# Fitting a minibinder to a Paenibacillus HPr domain-containing protein

How do you cover exposed leucines and isoleucines while satisfying the polar groups beside them? This site on an HPr domain-containing protein from Paenibacillus poses that problem, mixing greasy side chains with glutamine, asparagine and serine on a largely helical surface.

Target sequence: MRVHEFIVQSDYDQQELIQISNLASSFISQIIITYTDPNDNEHVIDVKSLLGMILQPINAGTRIRLSTRGKDELEALETLIDCFSRVQGLEAEH

Starting binder: SHPFEGASPEEMEAFLRIAFGRAREFKRANGGDRRIADRVRAEALEAAPEARDTIERIYREIVLN

Modelled complex:
């Protein structure tokens, strides 16, 4: 199992969450995020589930724990870390 | 194992209204494209097939209206 924690820099819009979920679905590994909302409720979300991803919006300042478990867990983790960063507008670095 | 696990019928309806409302925001921003709302509908039907009538009603009310 691989784990990475980060703090969300800006709110994710629905298109960004869709892109993240679609990319996650290309991996074999289980991929989840865990975070605590402002009301102190914990959420565990399957990143491959579009329904799960859009049901609870993730706001700037939220501490997220990204976890991957499976055959491609390292590649999945690294790719999704990049994807979470890239959908925040970093794709223009070409 | 899914967003509706352990939810009462009332909680499930509230969750569906949130999810379809956000899918509608995507539709409105993307020229009426319903593909995201349709995926949300399909995932909800797979997760809670016993709630089909509720899922279809809220989809119609929020996404199609």
């Amino acid at each position: 199992m691989r784990v990475h924690e980060f703090i969300v820099q800006s709110d994710y819009d629905q298109q960004e969450l869709i892109q993240i979920s679609n990319l996650a679905s290309s991996f074999i590994s289980q991929i989840i995020i865990t975070y605590t909302d402002p009301n102190d409720n914990e959420h565990v979300i399957d990143v491959k589930s579009l329904l799960g991803m859009i049901l609870q919006p993730i706001n700037a300042g939220t501490r997220i724990r990204l976890s991957t478990r499976g055959k491609d867990e390292l590649e999945a983790l690294e790719t999704l870390i990049d994807c979470f960063s890239r959908v925040q507008g970093l794709e223009a670095e070409h | 194992s899914h967003p509706f696990e352990g939810a009462s019928p009332e909680e499930m309806e509230a969750f569906l209204r949130i999810a379809f409302g956000r899918a509608r925001e995507f539709k409105r921003a993307n020229g009426g494209d319903r593909r995201i709302a349709d995926r949300v509908r399909a995932e909800a039907l797979e997760a809670a097939p016993e709630a089909r009538d509720t899922i279809e009603r809220i989809y119609r009310e929020i996404v199609l209206n």

All structures and effects on binding described here come from computation, not laboratory measurement. Each step makes one replacement in the binder and is compared with the parent sequence, the best design up to that point.

## Step 1: Ala23Trp

Ala23, in the binder's first helix, only grazes target Ile54. What happens with tryptophan there?

Prediction: The variant ranks far lower than the parent sequence. No reliable binding pose emerges, perhaps because the indole ring has no room.

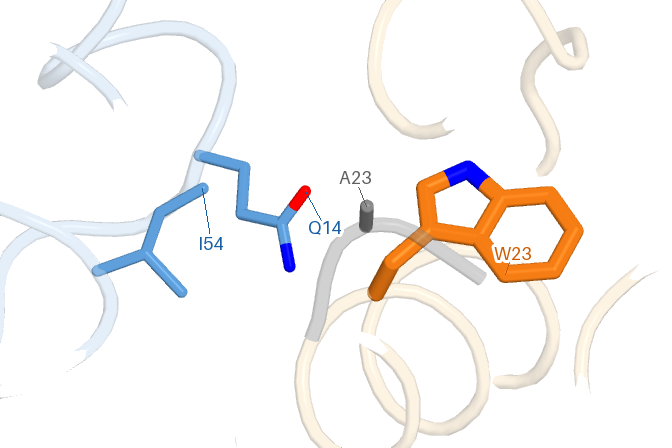
Ala23Trp near target Gln14 and Ile54, with the old side chain gray, the new one orange and target residues blue. Dashes in these pictures mark polar contacts in a single prediction; only those that persist from model to model count as bonds in the text.

## Step 2: Ala19Ile

One turn earlier, Ala19 rests against target Leu55. How does a branched isoleucine fare?

Prediction: Ala19Ile is predicted to weaken binding. The binder's placement becomes uncertain, which suggests that the added bulk crowds a close contact.

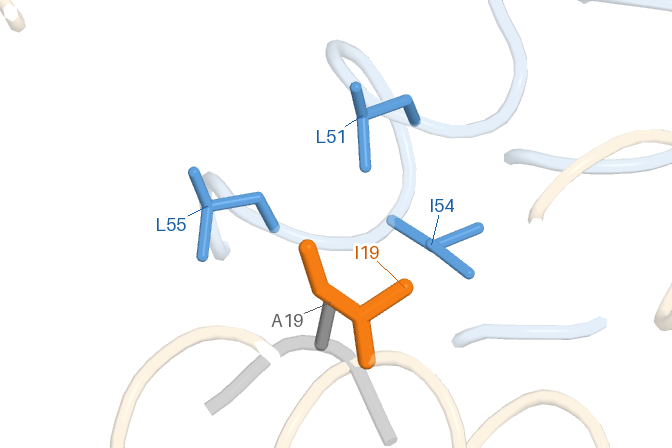
Ala19Ile with target Leu51, Ile54 and Leu55.

## Step 3: Val40Met

Val40, in the binder's second helix, touches target Leu50. What does a longer methionine do?

Prediction: Computed affinity rises, and Val40Met is carried forward. Met40 reaches target Leu50, Leu51 and Ile54, while binder Ile36 gains contact with target Asn22. The flexible chain probably fills hydrophobic space beyond valine's reach.

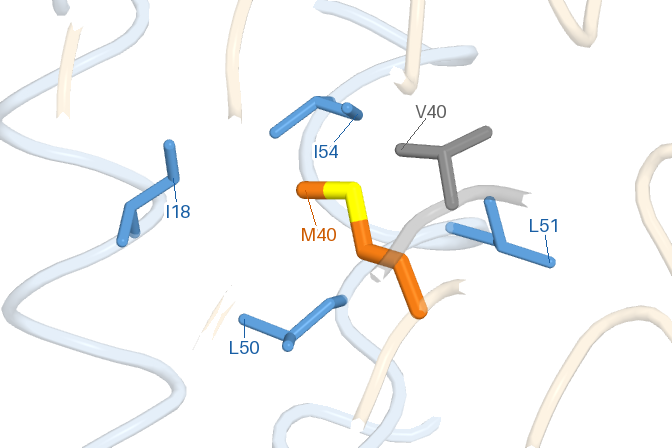
Val40Met with target Ile18, Leu50, Leu51 and Ile54.

## Step 4: Phe26Trp

Phe26, in the first helix, lies against target Ile18. How does tryptophan's larger ring compare?

Prediction: It scores below the parent sequence. Trp26 still meets Ile18, but binder Ile36 loses target Asn22. The ring may shift the binder without finding new partners.

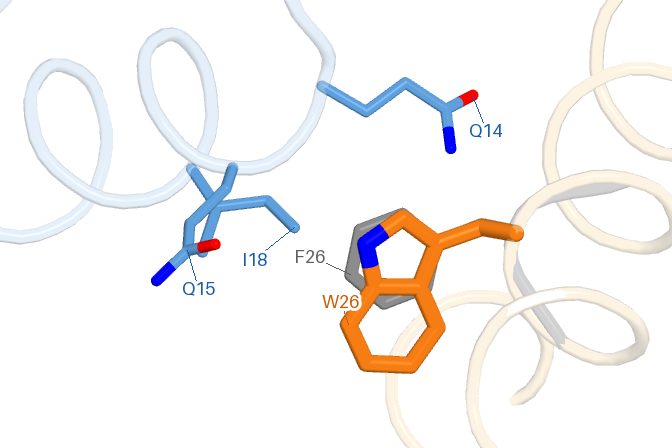
Phe26Trp with target Gln14, Gln15 and Ile18, the old binder overlaid on the new pose.

## Step 5: Arg39Pro

Arg39, in the second helix, hydrogen-bonds to target Asn22 and Ser25 and leans on Leu50. What follows from proline here?

Prediction: Modelled affinity falls sharply, and no dependable complex is found. Proline cannot form those side-chain bonds and may also distort the helix.

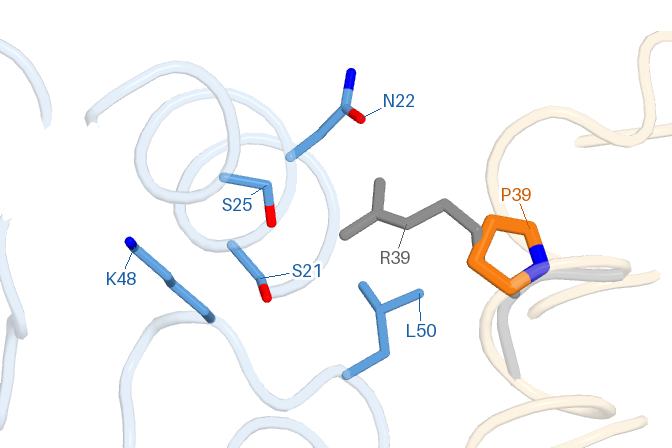
Arg39Pro overlaid on the parent pose, with target Ser21, Asn22, Ser25, Lys48 and Leu50.

## Step 6: Ile36Ala

Ile36, also in the second helix, sits among target Ile18, Asn22 and Leu50. What if it shrinks to alanine?

Prediction: The design ranks lower. Ala36 only skims Ile18 and Leu50, so lost hydrophobic packing is the likely cost.

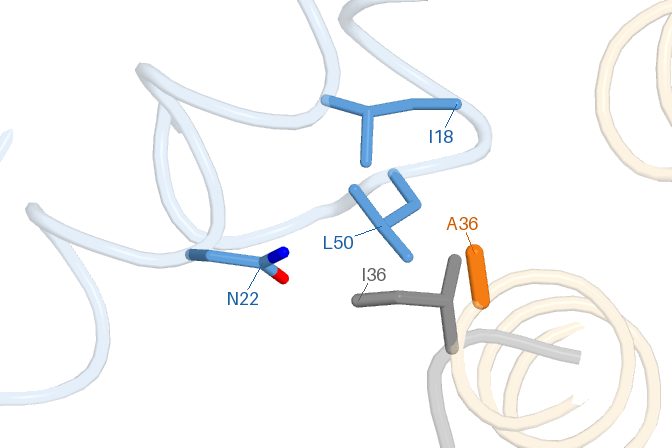
Ile36Ala with target Ile18, Asn22 and Leu50.

## Step 7: Phe15Ile

Phe15, in the first helix, contacts target Leu55. Does exchanging it for isoleucine matter?

Prediction: The ranking is essentially unchanged, and the parent sequence stays. Ile15 also contacts Leu55, suggesting that an aromatic ring is optional here.

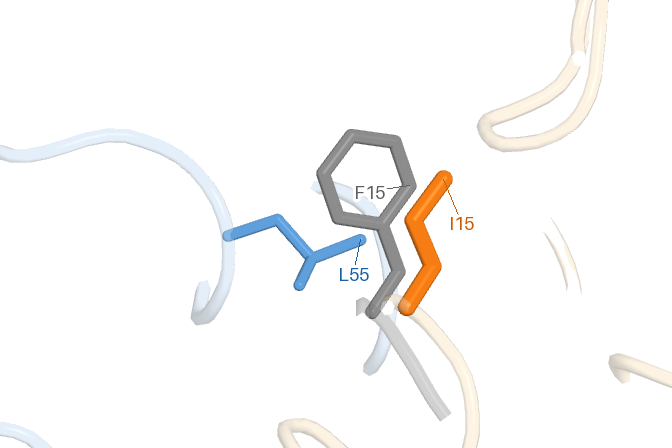
Phe15Ile beside target Leu55.

## Step 8: Arg39Leu

Binder Arg39 combines bonds to target Asn22 and Ser25 with packing against Leu50. How does a helix-friendly leucine perform?

Prediction: Arg39Leu scores far below the parent sequence and yields no trustworthy pose. Since leucine suits helices, the missing polar bonds are a likelier cause than a distorted backbone.

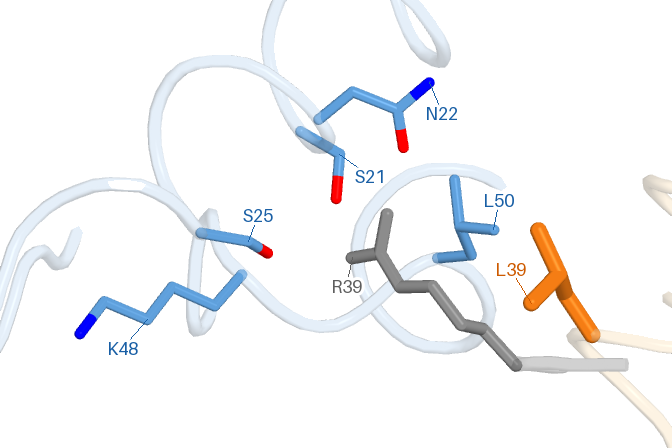
Arg39Leu with target Ser21, Asn22, Ser25, Lys48 and Leu50.

## Step 9: Arg39Ser

What if a small, polar serine replaces binder Arg39 opposite target Asn22, Ser25 and Leu50?

Prediction: Binding is expected to weaken greatly, and the docking is unresolved. Serine can hydrogen-bond but is probably too short to span this gap.

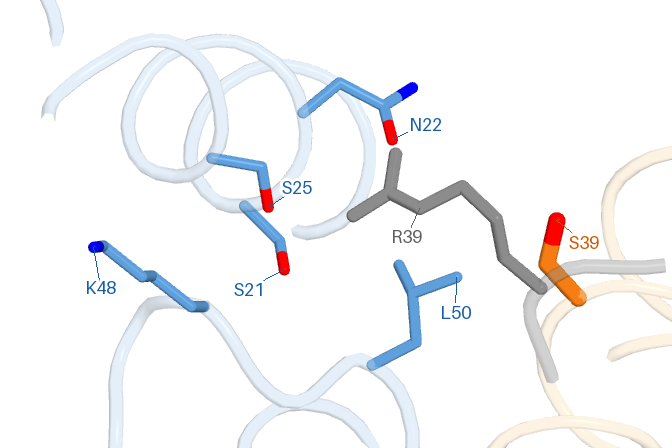
Arg39Ser with target Ser21, Asn22, Ser25, Lys48 and Leu50.

## Step 10: Ala44Leu

Ala44, in the second helix, brushes target Leu51. What comes of enlarging it to leucine?

Prediction: The variant ranks much lower, with no convincing bound arrangement. Alanine's light contact may mark a narrow gap that leucine overfills.

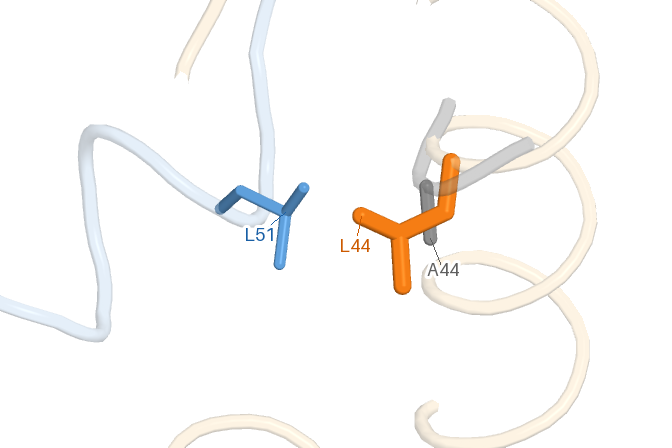
Ala44Leu beside target Leu51.

## Step 11: Ala19Met

In the current parent sequence, Ala19 lightly touches target Leu51 and Ile54. How does an unbranched methionine fare?

Prediction: Computed affinity falls steeply, and the binder cannot be placed with confidence. Together with Ala19Ile, this suggests that the position needs a small residue.

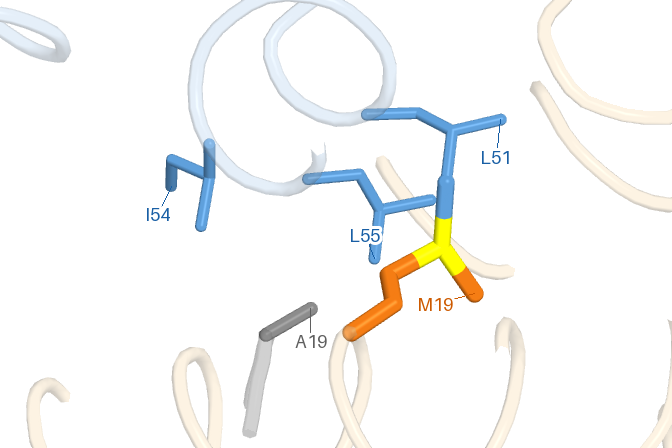
Ala19Met with target Leu51, Ile54 and Leu55.

## Step 12: Arg22Met

Binder Arg22, in the first helix, lies against target Gln14 and Ile54. What changes with an uncharged methionine?

Prediction: It scores about level with the parent sequence and is not kept. Met22 retains both contacts, so the positive charge appears dispensable.

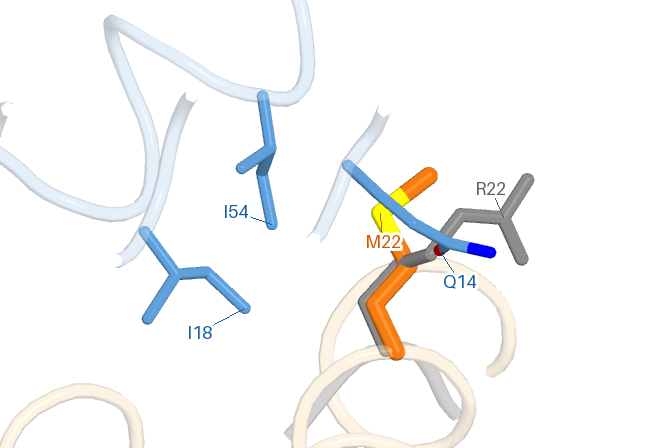
Arg22Met with target Gln14, Ile18 and Ile54.

## Step 13: Phe15Met

Binder Phe15 still rests on target Leu55. What does methionine do in its place?

Prediction: Phe15Met ranks higher and joins the parent sequence. Met15 keeps the Leu55 contact, and the backbone of binder Arg22 gains a hydrogen bond to target Gln14. Binder Arg39 trades its bond to target Ser25 for bonds to Ser21 and the Lys48 backbone, while binder Ile36 loses target Asn22. The local contact does not explain the gain, though methionine may let the helices settle differently.

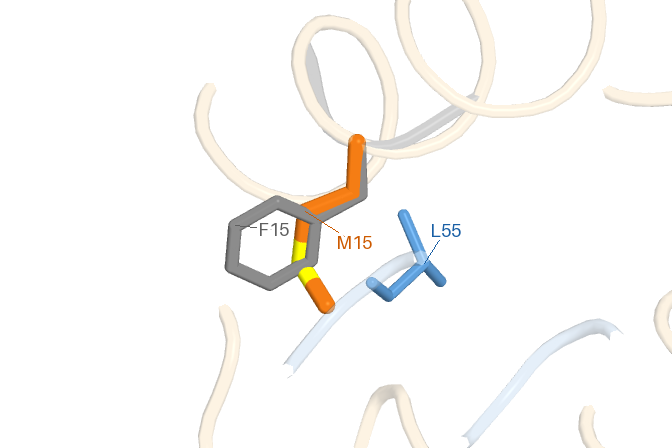
Phe15Met beside target Leu55, the old binder overlaid on the new pose.

## Step 14: Met40Trp

Binder Met40 now nestles against target Leu50 and Ile54. How does the site respond to tryptophan?

Prediction: The replacement is predicted to weaken binding severely. No credible pose remains, probably because a broad, rigid ring cannot follow methionine's path.

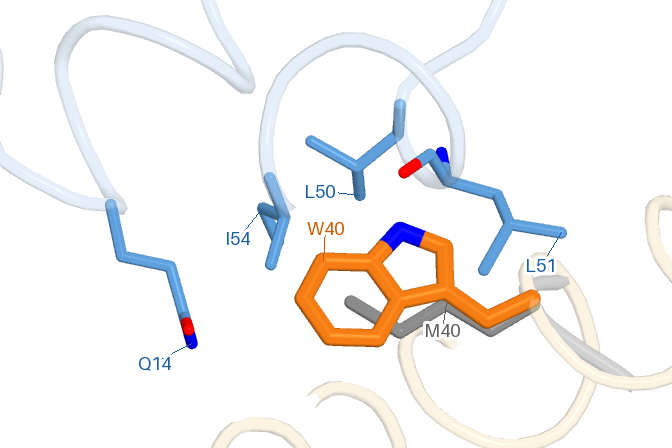
Met40Trp overlaid on the parent pose, with target Gln14, Leu50, Leu51 and Ile54.

## Step 15: Glu43Thr

Glu43, in the second helix, touches target Ser49 and Leu51 and hydrogen-bonds to Ser49 and the backbone of Leu50 and Leu51. What is the effect of threonine?

Prediction: The design scores far below the parent sequence, and its binding mode is uncertain. Glutamate likely caps exposed backbone NH groups at the start of a target helix, a job poorly suited to short, neutral threonine.

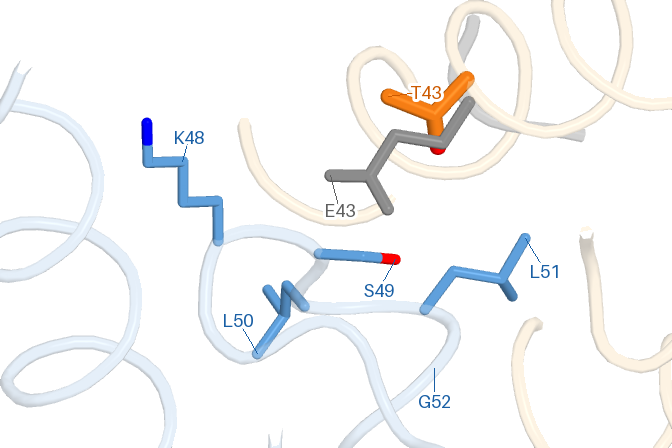
Glu43Thr overlaid on the parent pose, with target Lys48, Ser49, Leu50, Leu51 and Gly52.

## Step 16: Ile36Tyr

Binder Ile36 bridges target Ile18 and Leu50. How does an aromatic tyrosine compare?

Prediction: Modelled affinity falls. Tyr36 has the same partners, so the contacts alone give no explanation. With alanine also ranking lower, a medium-sized aliphatic chain seems to fit best.

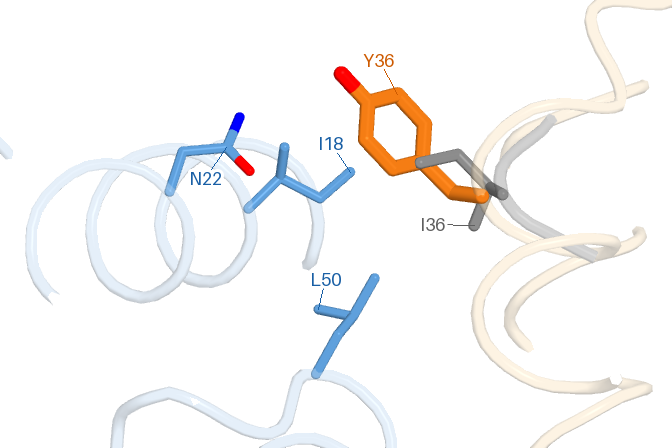
Ile36Tyr with target Ile18, Asn22 and Leu50.

## Step 17: Arg22Gln

Binder Arg22 now touches target Ile54 and bonds through its own backbone to target Gln14. What happens with glutamine?

Prediction: Arg22Gln is predicted to strengthen binding and is kept. Gln22 lies against target Gln14, hydrogen-bonds to Gln14 and Gln15, and also bonds to Gln15 through its own backbone. Binder Met40 adds target Ile18 and Leu51, while binder Arg39 returns to target Ser25, leaving Ser21 and Lys48. An amide both donates and accepts hydrogen bonds, which may explain a gain that methionine does not bring.

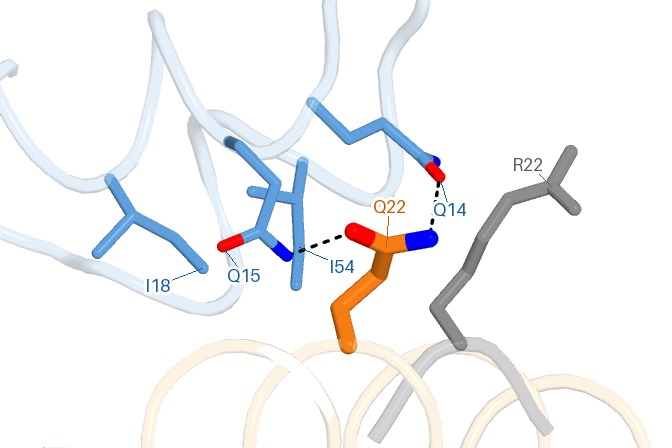
Arg22Gln with target Gln14, Gln15, Ile18 and Ile54.

## Val40Met, Phe15Met and Arg22Gln together

The best design overall carries these three replacements. It ranks far higher than the start, and its interface is predicted with confidence.

Final binder: SHPFEGASPEEMEAMLRIAFGQAREFKRANGGDRRIADRMRAEALEAAPEARDTIERIYREIVLN

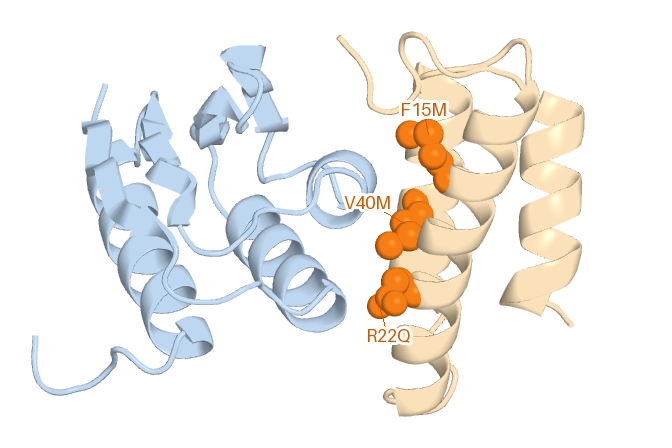
The final complex, with the target pale blue, the binder pale orange and the side chains of Met15, Gln22 and Met40 as orange spheres.

## What this target wants from a binder

The predictions favor a closely fitted hydrophobic center. A flexible Met40 on the binder spans target Ile18, Leu50, Leu51 and Ile54, beside the binder's medium-sized Ile36. Binder Phe26 covers target Ile18, and binder Met15 meets target Leu55. Binder Pro3 and Phe4 touch target Leu51, although no step tests them.

Around that center, they favor polar side chains with suitable reach: binder Glu43 for target Ser49 and the adjoining backbone, binder Arg39 for target Asn22 and Ser25, and binder Gln22 for target Gln14 and Gln15.

They argue against replacing the binder's Arg39 or Glu43 with shorter residues, trimming Ile36, placing large rings at positions 36 or 40, enlarging Phe26, or adding bulk at Ala19, Ala23 or Ala44.